Q: The target is a bacterial GyrI-like domain-containing protein.

Target sequence: MEVKIEKFPPLRVAFVRHVGPYDQCEAAWHKLCSHSEIFGCCSCGDPEQLMIGVCHDDPDVVPPEKIRYDAGVTVSDDFQPPEGVEVQELQGGDYGVIVHYGSYDGLLADYKWFYNEWLPGSGRKARSGPTLEIYRNSPSDTPPEKLETEIRIPLRDA

Starting minibinder: GEEESSAARRELVERLSPDAASSPDFFLRAIEVAYRLGPEEREAFWDAFYEYLAERMSPEEVVEAVFKEFPGRAAALFLYRYFRYLRRRR

The predicted pose of the binder on its target:
């Protein structure tokens, strides 16, 4: 498995928070999607929106009932959230980037490999802040082996 | 031409179901149809499928129907593509 180190700009993300085990985030996505007006809002020149899971807590350390996951989508600087939707700024800077291929059930193994295997030998240190899951394609139109999830793990700047 | 291509795309979608969102595997059958197609035909199929939905269902009804068949992240990604289609449609 390969890790690429990449610098990203800050992201503004509209979201609904789920509190509980990460694999139980359906209601948050459902509530976000009930505000259909926040999706596909592209003026000429606007960047394509990223569908993002924002993972705030380590499930090996934080009790399941306290784990925080944000179901989110990137929005413009002038976006005004409807009631029930919040906005956060995700910090820019250096990230370790992994592309996960396959079902979402395999994501936890990639996180464990990164922190236990790659990071200790990398000469880099983790930065505080959430890890990001960018869902590049959908199981609704992509076979399971071709699903791509981009994982971004914050690093301290070099 | 374009009229034959448009009619063919609509015919493909109409083979799926007359009772759209009431079928428990409606979206999965759409995926199965799309996977049998080549890349250009698949793109045309999805445009026709999204138009089929837009003509028959409110956005809220589509959200509910998709979440009945797919887990949250998959549902959201399907809906993102559908909402983008709706924006282009205008």
């Amino acid at each position: 498995m390969e890790v690429k180190i990449e610098k990203f700009p800050p992201l503004r993300v509209a979201f609904v928070r789920h509190v509980g085990p990460y694999d139980q985030c359906e209601a948050a996505w459902h509530k976000l999607c009930s505000h259909s007006e926040i999706f596909g809002c592209c003026s000429c020149g606007d960047p394509e929106q990223l569908m993002i899971g924002v993972c705030h807590d380590d499930p090996d350390v934080v009790p399941p009932e306290k784990i925080r996951y944000d179901a989110g989508v990137t929005v413009s600087d002038d976006f005004q959230p409807p009631e029930g939707v919040e906005v956060q700024e995700l910090q820019g800077g250096d990230y370790g980037v992994i592309v996960h291929y396959g079902s979402y059930d395999g994501l936890l193994a990639d996180y464990k490999w990164f922190y236990n295997e790659w990071l200790p030998g990398s000469g880099r240190k983790a930065r505080s802040g959430p890890t990001l899951e960018i869902y590049r394609n959908s199981p609704s139109d992509t076979p399971p082996e071709k699903l791509e999830t981009e994982i971004r793990i914050p690093l301290r700047d070099a | 031409g374009e009229e034959e291509s448009s009619a063919a795309r609509r015919e493909l979608v109409e083979r799926l179901s007359p009772d759209a969102a009431s079928s428990p595997d409606f979206f999965l059958r759409a995926i199965e149809v799309a996977y049998r197609l080549g890349p250009e035909e698949r793109e045309a199929f999805w445009d026709a499928f999204y138009e089929y939905l837009a003509e028959r269902m409110s956005p809220e009804e589509v959200v509910e129907a998709v979440f009945k068949e797919f887990p949250g992240r998959a549902a959201a990604l399907f809906l993102y593509r559908y909402f983008r289609y709706l924006r282009r449609r205008r």

A: None of these binders has been made or assayed; all structures and outcomes are predictions.

Q: Binder Tyr35 rests on target Asp141, Thr142 and Pro143, and Phe67 on target Glu26, Trp29, His30 and Cys33. Can Tyr35Lys+Phe67Tyr be regarded as beneficial?

A: No, it is predicted to be highly detrimental. No reliable bound arrangement emerges, so contacts cannot show which replacement is responsible.

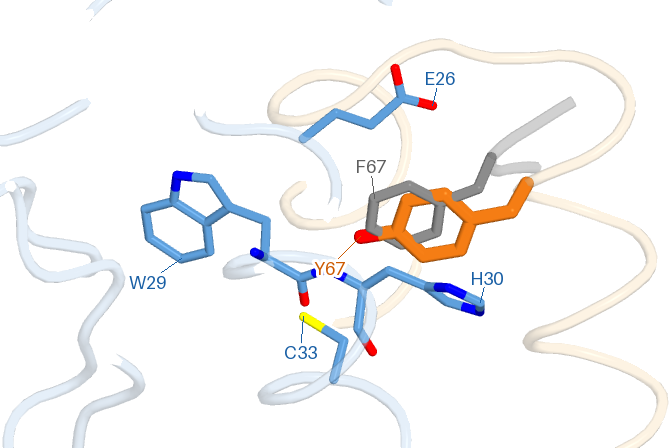
Phe67Tyr is shown by target Glu26, Trp29, His30 and Cys33, with the old side chain gray, the new orange and the target blue. Here and below, any dashes link polar atoms that lie close in one sampled model; the discussion ignores those that don't recur across predictions.

Q: Binder Pro71, in a loop, grazes target Glu26. Is Phe67Tyr+Pro71Asn better, worse or the same as the best design so far?

A: Far worse in prediction, again without a dependable placement. Both steps share Tyr67, so its added hydroxyl may fit poorly against the target helix.

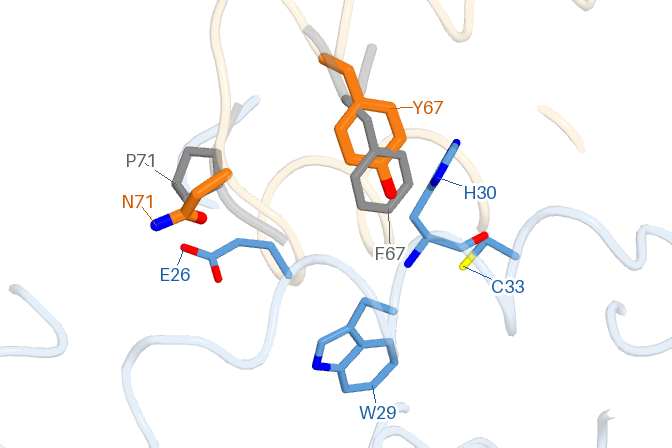
Phe67Tyr+Pro71Asn is shown with target Glu26, Trp29, His30 and Cys33.

Q: In binder helix 5, Leu77 contacts target Met51, Tyr135 and Ser138, and Phe78 meets target Ser140. Does Leu77Ala+Phe78Leu gain or lose affinity?

A: It loses much of its predicted affinity. Leu78 still meets Ser140, but Ala77 keeps only Ser138, adding a backbone hydrogen bond there. Alanine probably leaves a hydrophobic patch uncovered.

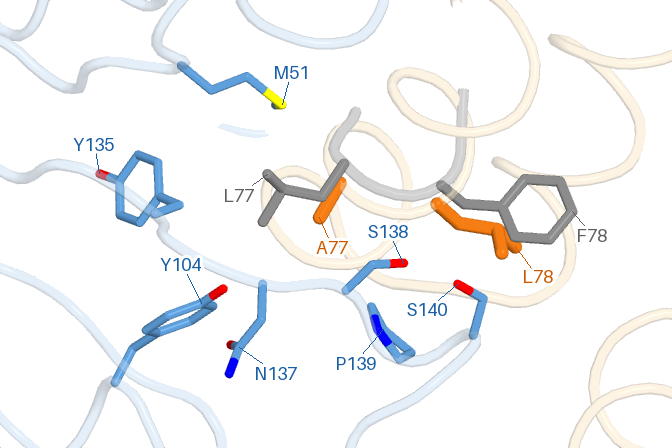
Leu77Ala+Phe78Leu is shown with target Met51, Tyr135, Ser138 and Ser140.

Q: Binder Arg73 lies against target Trp29, Tyr104 and Tyr135 and forms a salt bridge with target Glu133; binder Ala76 also touches Trp29. Is Arg73Leu+Ala76Tyr beneficial?

A: No, it is computed to be very detrimental, with no trustworthy complex. Losing the charge or crowding Trp29 could be responsible.

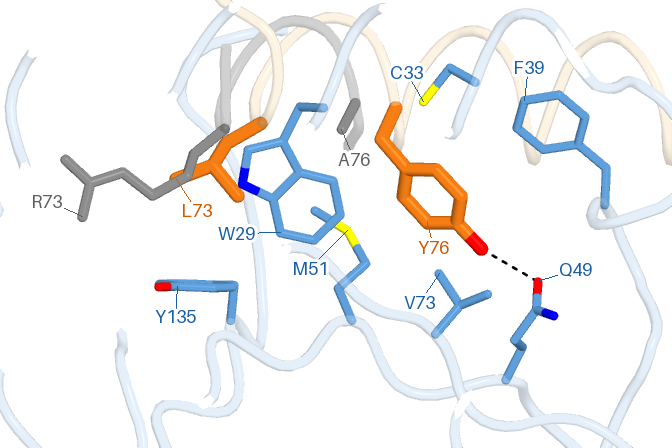
Arg73Leu+Ala76Tyr is shown with target Trp29, Phe39, Met51 and Tyr135.

Q: Binder Pro59 brushes target Ser36, and Leu79 sits on target Cys33. How does Pro59Gly+Leu79Ile compare?

A: Predicted binding is about the same, so the starting design stays. Gly59 has no lasting contact, while Ile79 keeps Cys33 and adds target Phe39. Similar hydrophobic side chains seem to serve equally here.

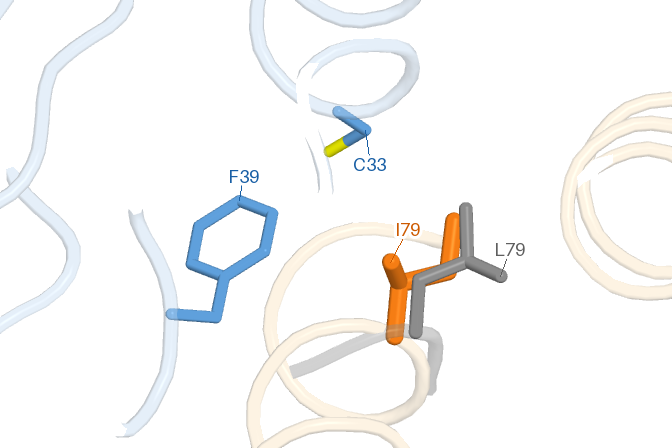
Leu79Ile is shown with target Cys33 and Phe39.

Q: Binder Phe83 covers target Ser36 and Phe39, beyond Phe67's patch around target Trp29. Does Phe67Leu+Phe83His gain or lose affinity?

A: It loses predicted affinity. Leu67 touches only target His30 and Ser34, His83 keeps only Phe39, and binder Glu64 loses its hydrogen bond to His30. The phenyl rings probably cover this surface better.

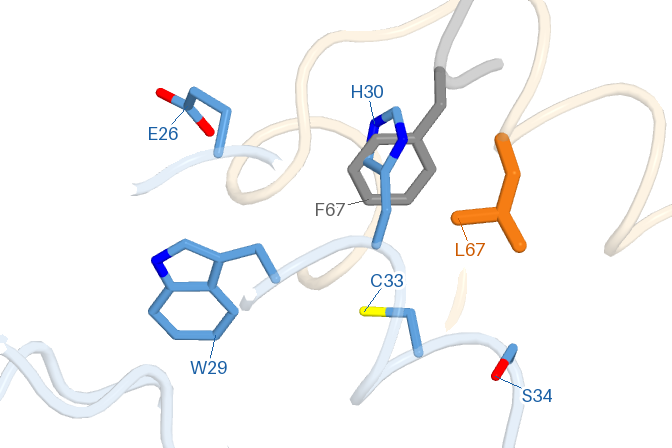
Phe67Leu is shown with target Glu26, Trp29, His30, Cys33 and Ser34.

Q: Returning to binder Arg73 and Ala76, both on target Trp29, is Arg73Tyr+Ala76Ser beneficial?

A: No, modelled binding suffers greatly. Ser76 still touches Trp29, and Tyr73 keeps the aromatic neighbors and hydrogen-bonds to target Tyr104. The salt bridge to target Glu133 is gone, however, suggesting that packing cannot replace the charge.

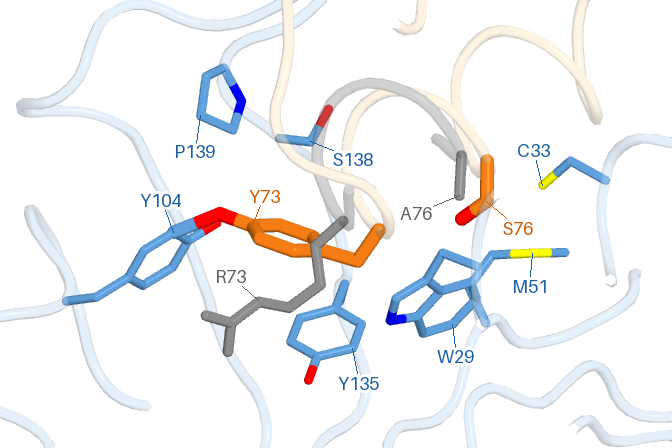
Arg73Tyr+Ala76Ser is shown with target Trp29, Tyr104 and Tyr135.

Q: Binder Trp46 skims target Ser140 and Asp141, and Phe83 lies on target Ser36 and Phe39. Is Trp46Arg+Phe83Tyr better, worse or the same?

A: Worse, by prediction. Arg46 only grazes Asp141, and Tyr83 keeps both partners. Elsewhere, binder Leu77 loses target Met51 and binder Arg87 loses target Glu37, so the cost may be indirect.

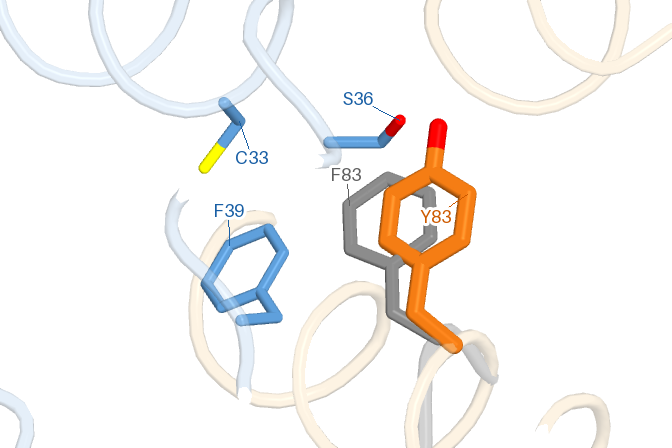
Phe83Tyr is shown with target Cys33, Ser36 and Phe39.

Q: Binder Ile31 contacts target Ser140, and Arg81 forms a salt bridge with target Asp141. Does Ile31Asn+Arg81Asn gain or lose affinity?

A: Computed affinity falls. Asn31 hydrogen-bonds to the backbone of target Pro139, and Asn81 to target Ser138. These neutral bonds may not repay the lost charge pairing and packing.

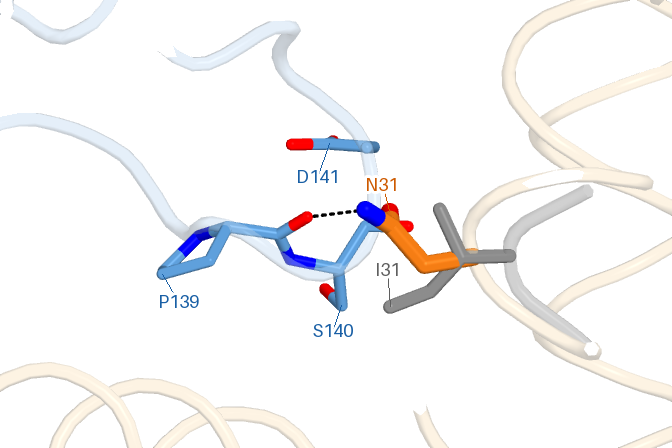
Ile31Asn is shown with target Pro139, Ser140 and Asp141.

Q: Binder Tyr35 lies along the target's Asp141 to Pro143 loop, while Glu60 has no steady partner. Is Tyr35Trp+Glu60Gln beneficial?

A: Yes, it is predicted to be, and it becomes the best design so far. Trp35 keeps those contacts, reaches target Pro144 and hydrogen-bonds to the backbone of target Pro139; Gln60 brushes target Ser34. The larger ring with its NH donor plausibly suits this proline-rich stretch, though neither replacement is tested alone.

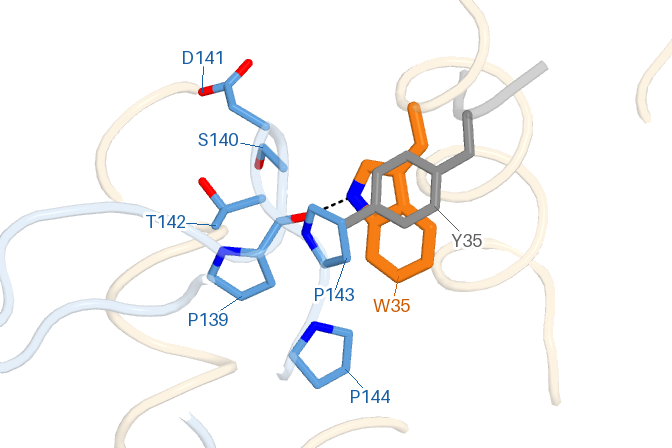
Tyr35Trp is shown with target Pro139 through Pro144.

Q: In this new design, binder Gly72 grazes target Glu26 and Trp29, while Arg87 touches target Gly40 and hydrogen-bonds to target Glu37's backbone. How does Gly72Ile+Arg87Lys compare?

A: It is predicted to be far worse. Lys87 preserves those contacts and Ile72 presses on target Cys25, Glu26 and Trp29, but binder Trp35 loses its hydrogen bond. Bulk at position 72 may nudge the binder out of place.

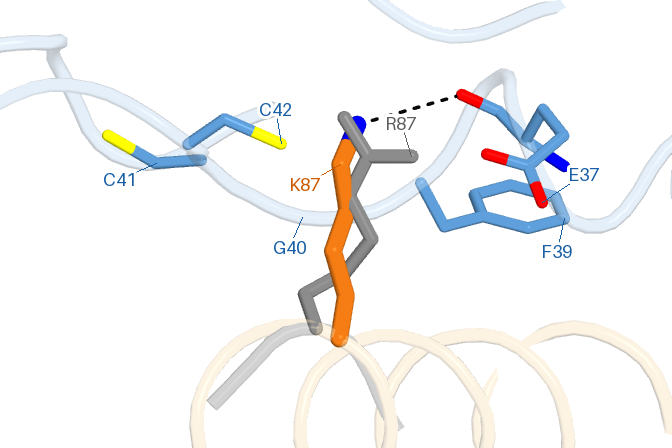
Arg87Lys is shown with target Glu37, Phe39, Gly40 and Cys41.

Q: With binder Phe67 on the target's Trp29 helix and Arg87 at target Glu37 and Gly40, does Phe67Tyr+Arg87Tyr gain or lose affinity?

A: Predicted affinity drops sharply. Tyr67 retains only target His30, hydrogen-bonding to its backbone, and Tyr87 meets target Gly40 and Cys41 without the Glu37 bond. Accommodating Tyr67's hydroxyl may cost the ring its broad packing.

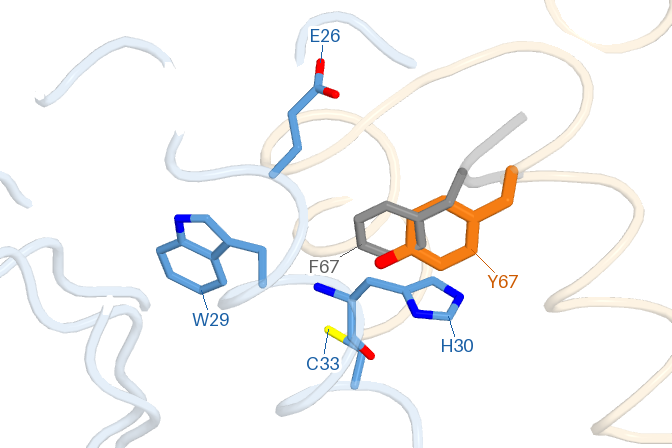
Phe67Tyr is shown with target Glu26, Trp29, His30 and Cys33.

Q: Binder Ile31 now rests on target Pro139, and Glu64 hydrogen-bonds to target His30. Is Ile31Val+Glu64Asp beneficial?

A: Yes, modelled binding improves, and both replacements are carried forward. Val31 only skims target Pro139 and Ser140, Asp64 keeps the His30 bond, and binder Gln60 now hydrogen-bonds to target Ser34. The shorter side chains may let the binder settle more comfortably, though their shares are unclear.

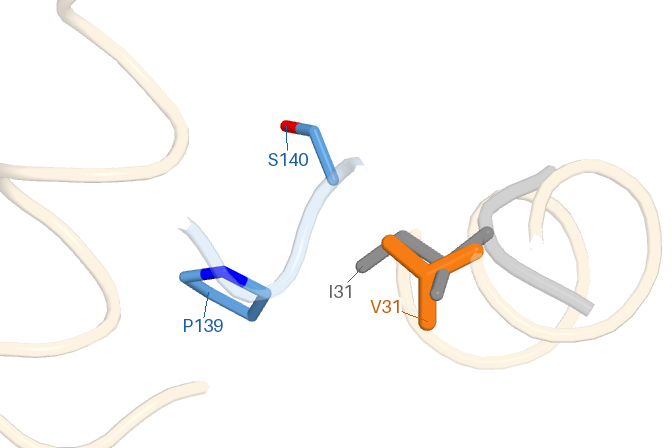
Ile31Val is shown with target Pro139 and Ser140.

Q: Binder Arg42 touches target Asp141, and Gln60 has that bond to target Ser34. Is Arg42Glu+Gln60Ser better, worse or the same?

A: Far worse in prediction. Neither new residue holds a contact, and binder Trp35 and Trp46 lose their hydrogen bonds to the target loop. Glutamate may be repelled by Asp141, and serine is probably too short to reach Ser34.

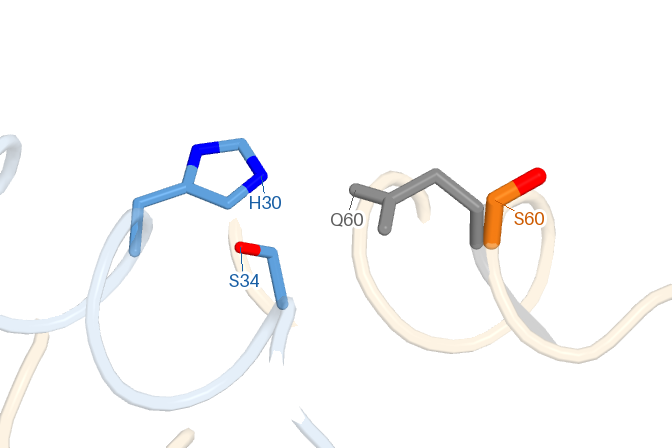
Gln60Ser is shown with target His30 and Ser34.

Q: Binder Phe67 still spans the target's Trp29 patch, while Arg84 lightly touches target Gly40 and Glu48. Does Phe67Leu+Arg84Glu gain or lose affinity?

A: It loses a great deal of computed affinity, and the binder shifts. Leu67 meets target His30, Cys33 and Ser34 but misses Glu26 and Trp29; Glu84 has no stable partner. Losing the ring and placing an acid near Glu48 could both contribute.

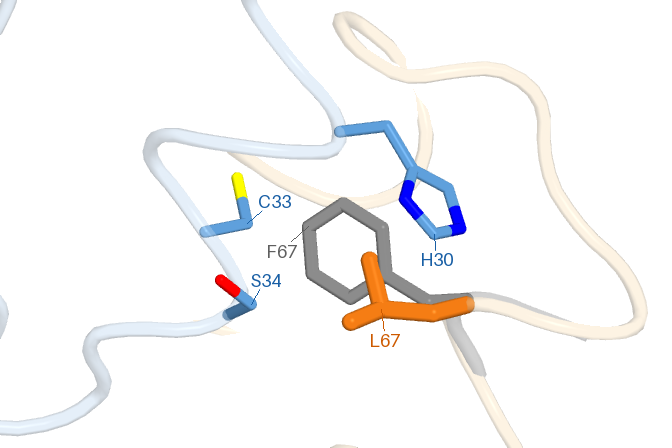
Phe67Leu is shown with target His30, Cys33 and Ser34, the old binder overlaid on the new pose.

Q: Binder Val63 contacts target Cys33, and Arg73 pairs with target Glu133 and hydrogen-bonds to target Tyr135. Is Val63Ala+Arg73Phe beneficial?

A: No, it is predicted to be strongly detrimental. Ala63 loses its contact. Phe73 sits among target Trp29, Tyr104, Tyr135 and Ser138 but makes neither polar interaction, again suggesting that this aromatic pocket prefers a cation.

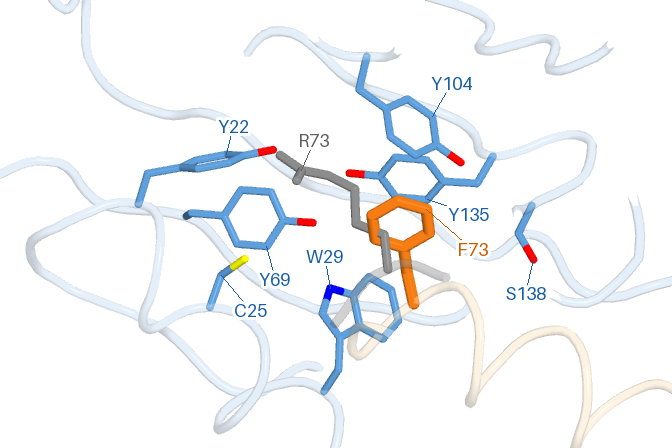
Arg73Phe is shown with target Trp29, Tyr104, Tyr135 and Ser138.

Q: Binder Gly72 grazes target Glu26 and Trp29, and Phe78 skims target Ser138 to Ser140. How does Gly72Ala+Phe78Leu compare?

A: Predicted binding is about the same, so neither is kept. Ala72 meets target Cys25, Glu26 and Trp29, and Leu78 meets Ser140, but binder Arg73 loses its Trp29 packing, perhaps offsetting the gains. Tolerance of Leu78 here points to Leu77Ala as the likelier cause of that earlier pair's loss.

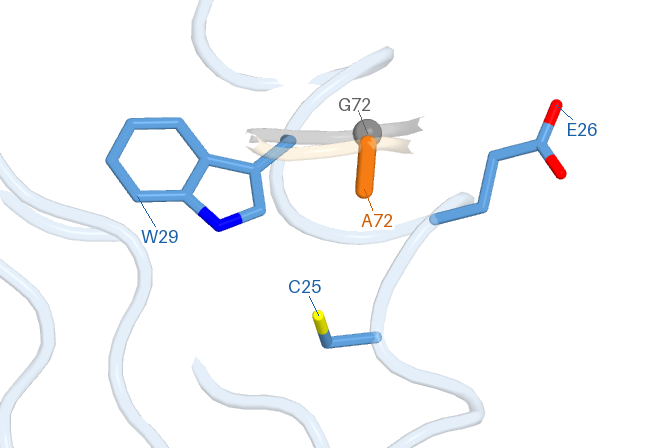
Gly72Ala is shown with target Cys25, Glu26 and Trp29.

Q: Which design is best overall?

A: The one carrying Ile31Val+Tyr35Trp+Glu60Gln+Glu64Asp, which is predicted to bind better than the start.

Final sequence: GEEESSAARRELVERLSPDAASSPDFFLRAVEVAWRLGPEEREAFWDAFYEYLAERMSPQEVVDAVFKEFPGRAAALFLYRYFRYLRRRR

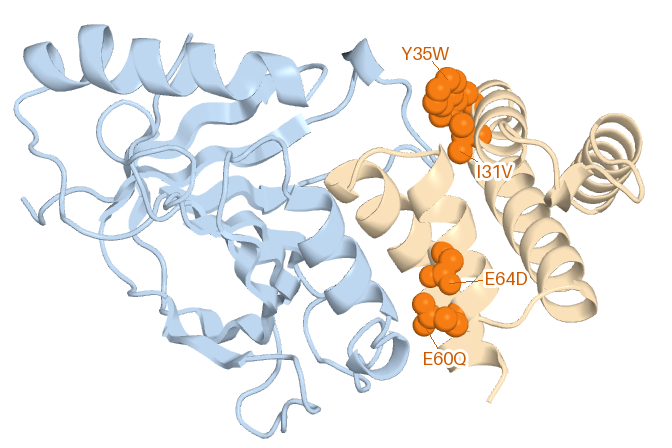
The final complex is shown with the target pale blue, the binder pale orange and side chains that differ from the start as orange spheres.

Q: What does this target want from a binder?

A: Since replacements come in pairs, individual preferences are inferences. The predictions favor binder Arg73 among target Trp29, Tyr104 and Tyr135, where its charge can pair with Glu133. They also favor hydrophobic packing: binder Phe67 across the target's Trp29 helix, Leu77 on target Met51 and Tyr135, and Phe83 on target Phe39.

Along the target's Pro139 to Pro144 stretch, they favor binder Trp35 and Trp46, which both pack and hydrogen-bond, with a compact Val31 nearby and positive Arg42 and Arg81 facing target Asp141. Polar contacts complete the interface: binder Gln60 to target Ser34, Asp64 to target His30, and Arg87 to target Glu37's backbone.

On the binder, Ala72, Leu78 and Ile79 appear tolerated. The predictions disfavor designs with tyrosine or leucine at 67, an uncharged residue at 73, bulk at 72 or 76, alanine at 77, or acids at 42 or 84. Extra contacts alone do not assure better predicted binding when established ones are lost.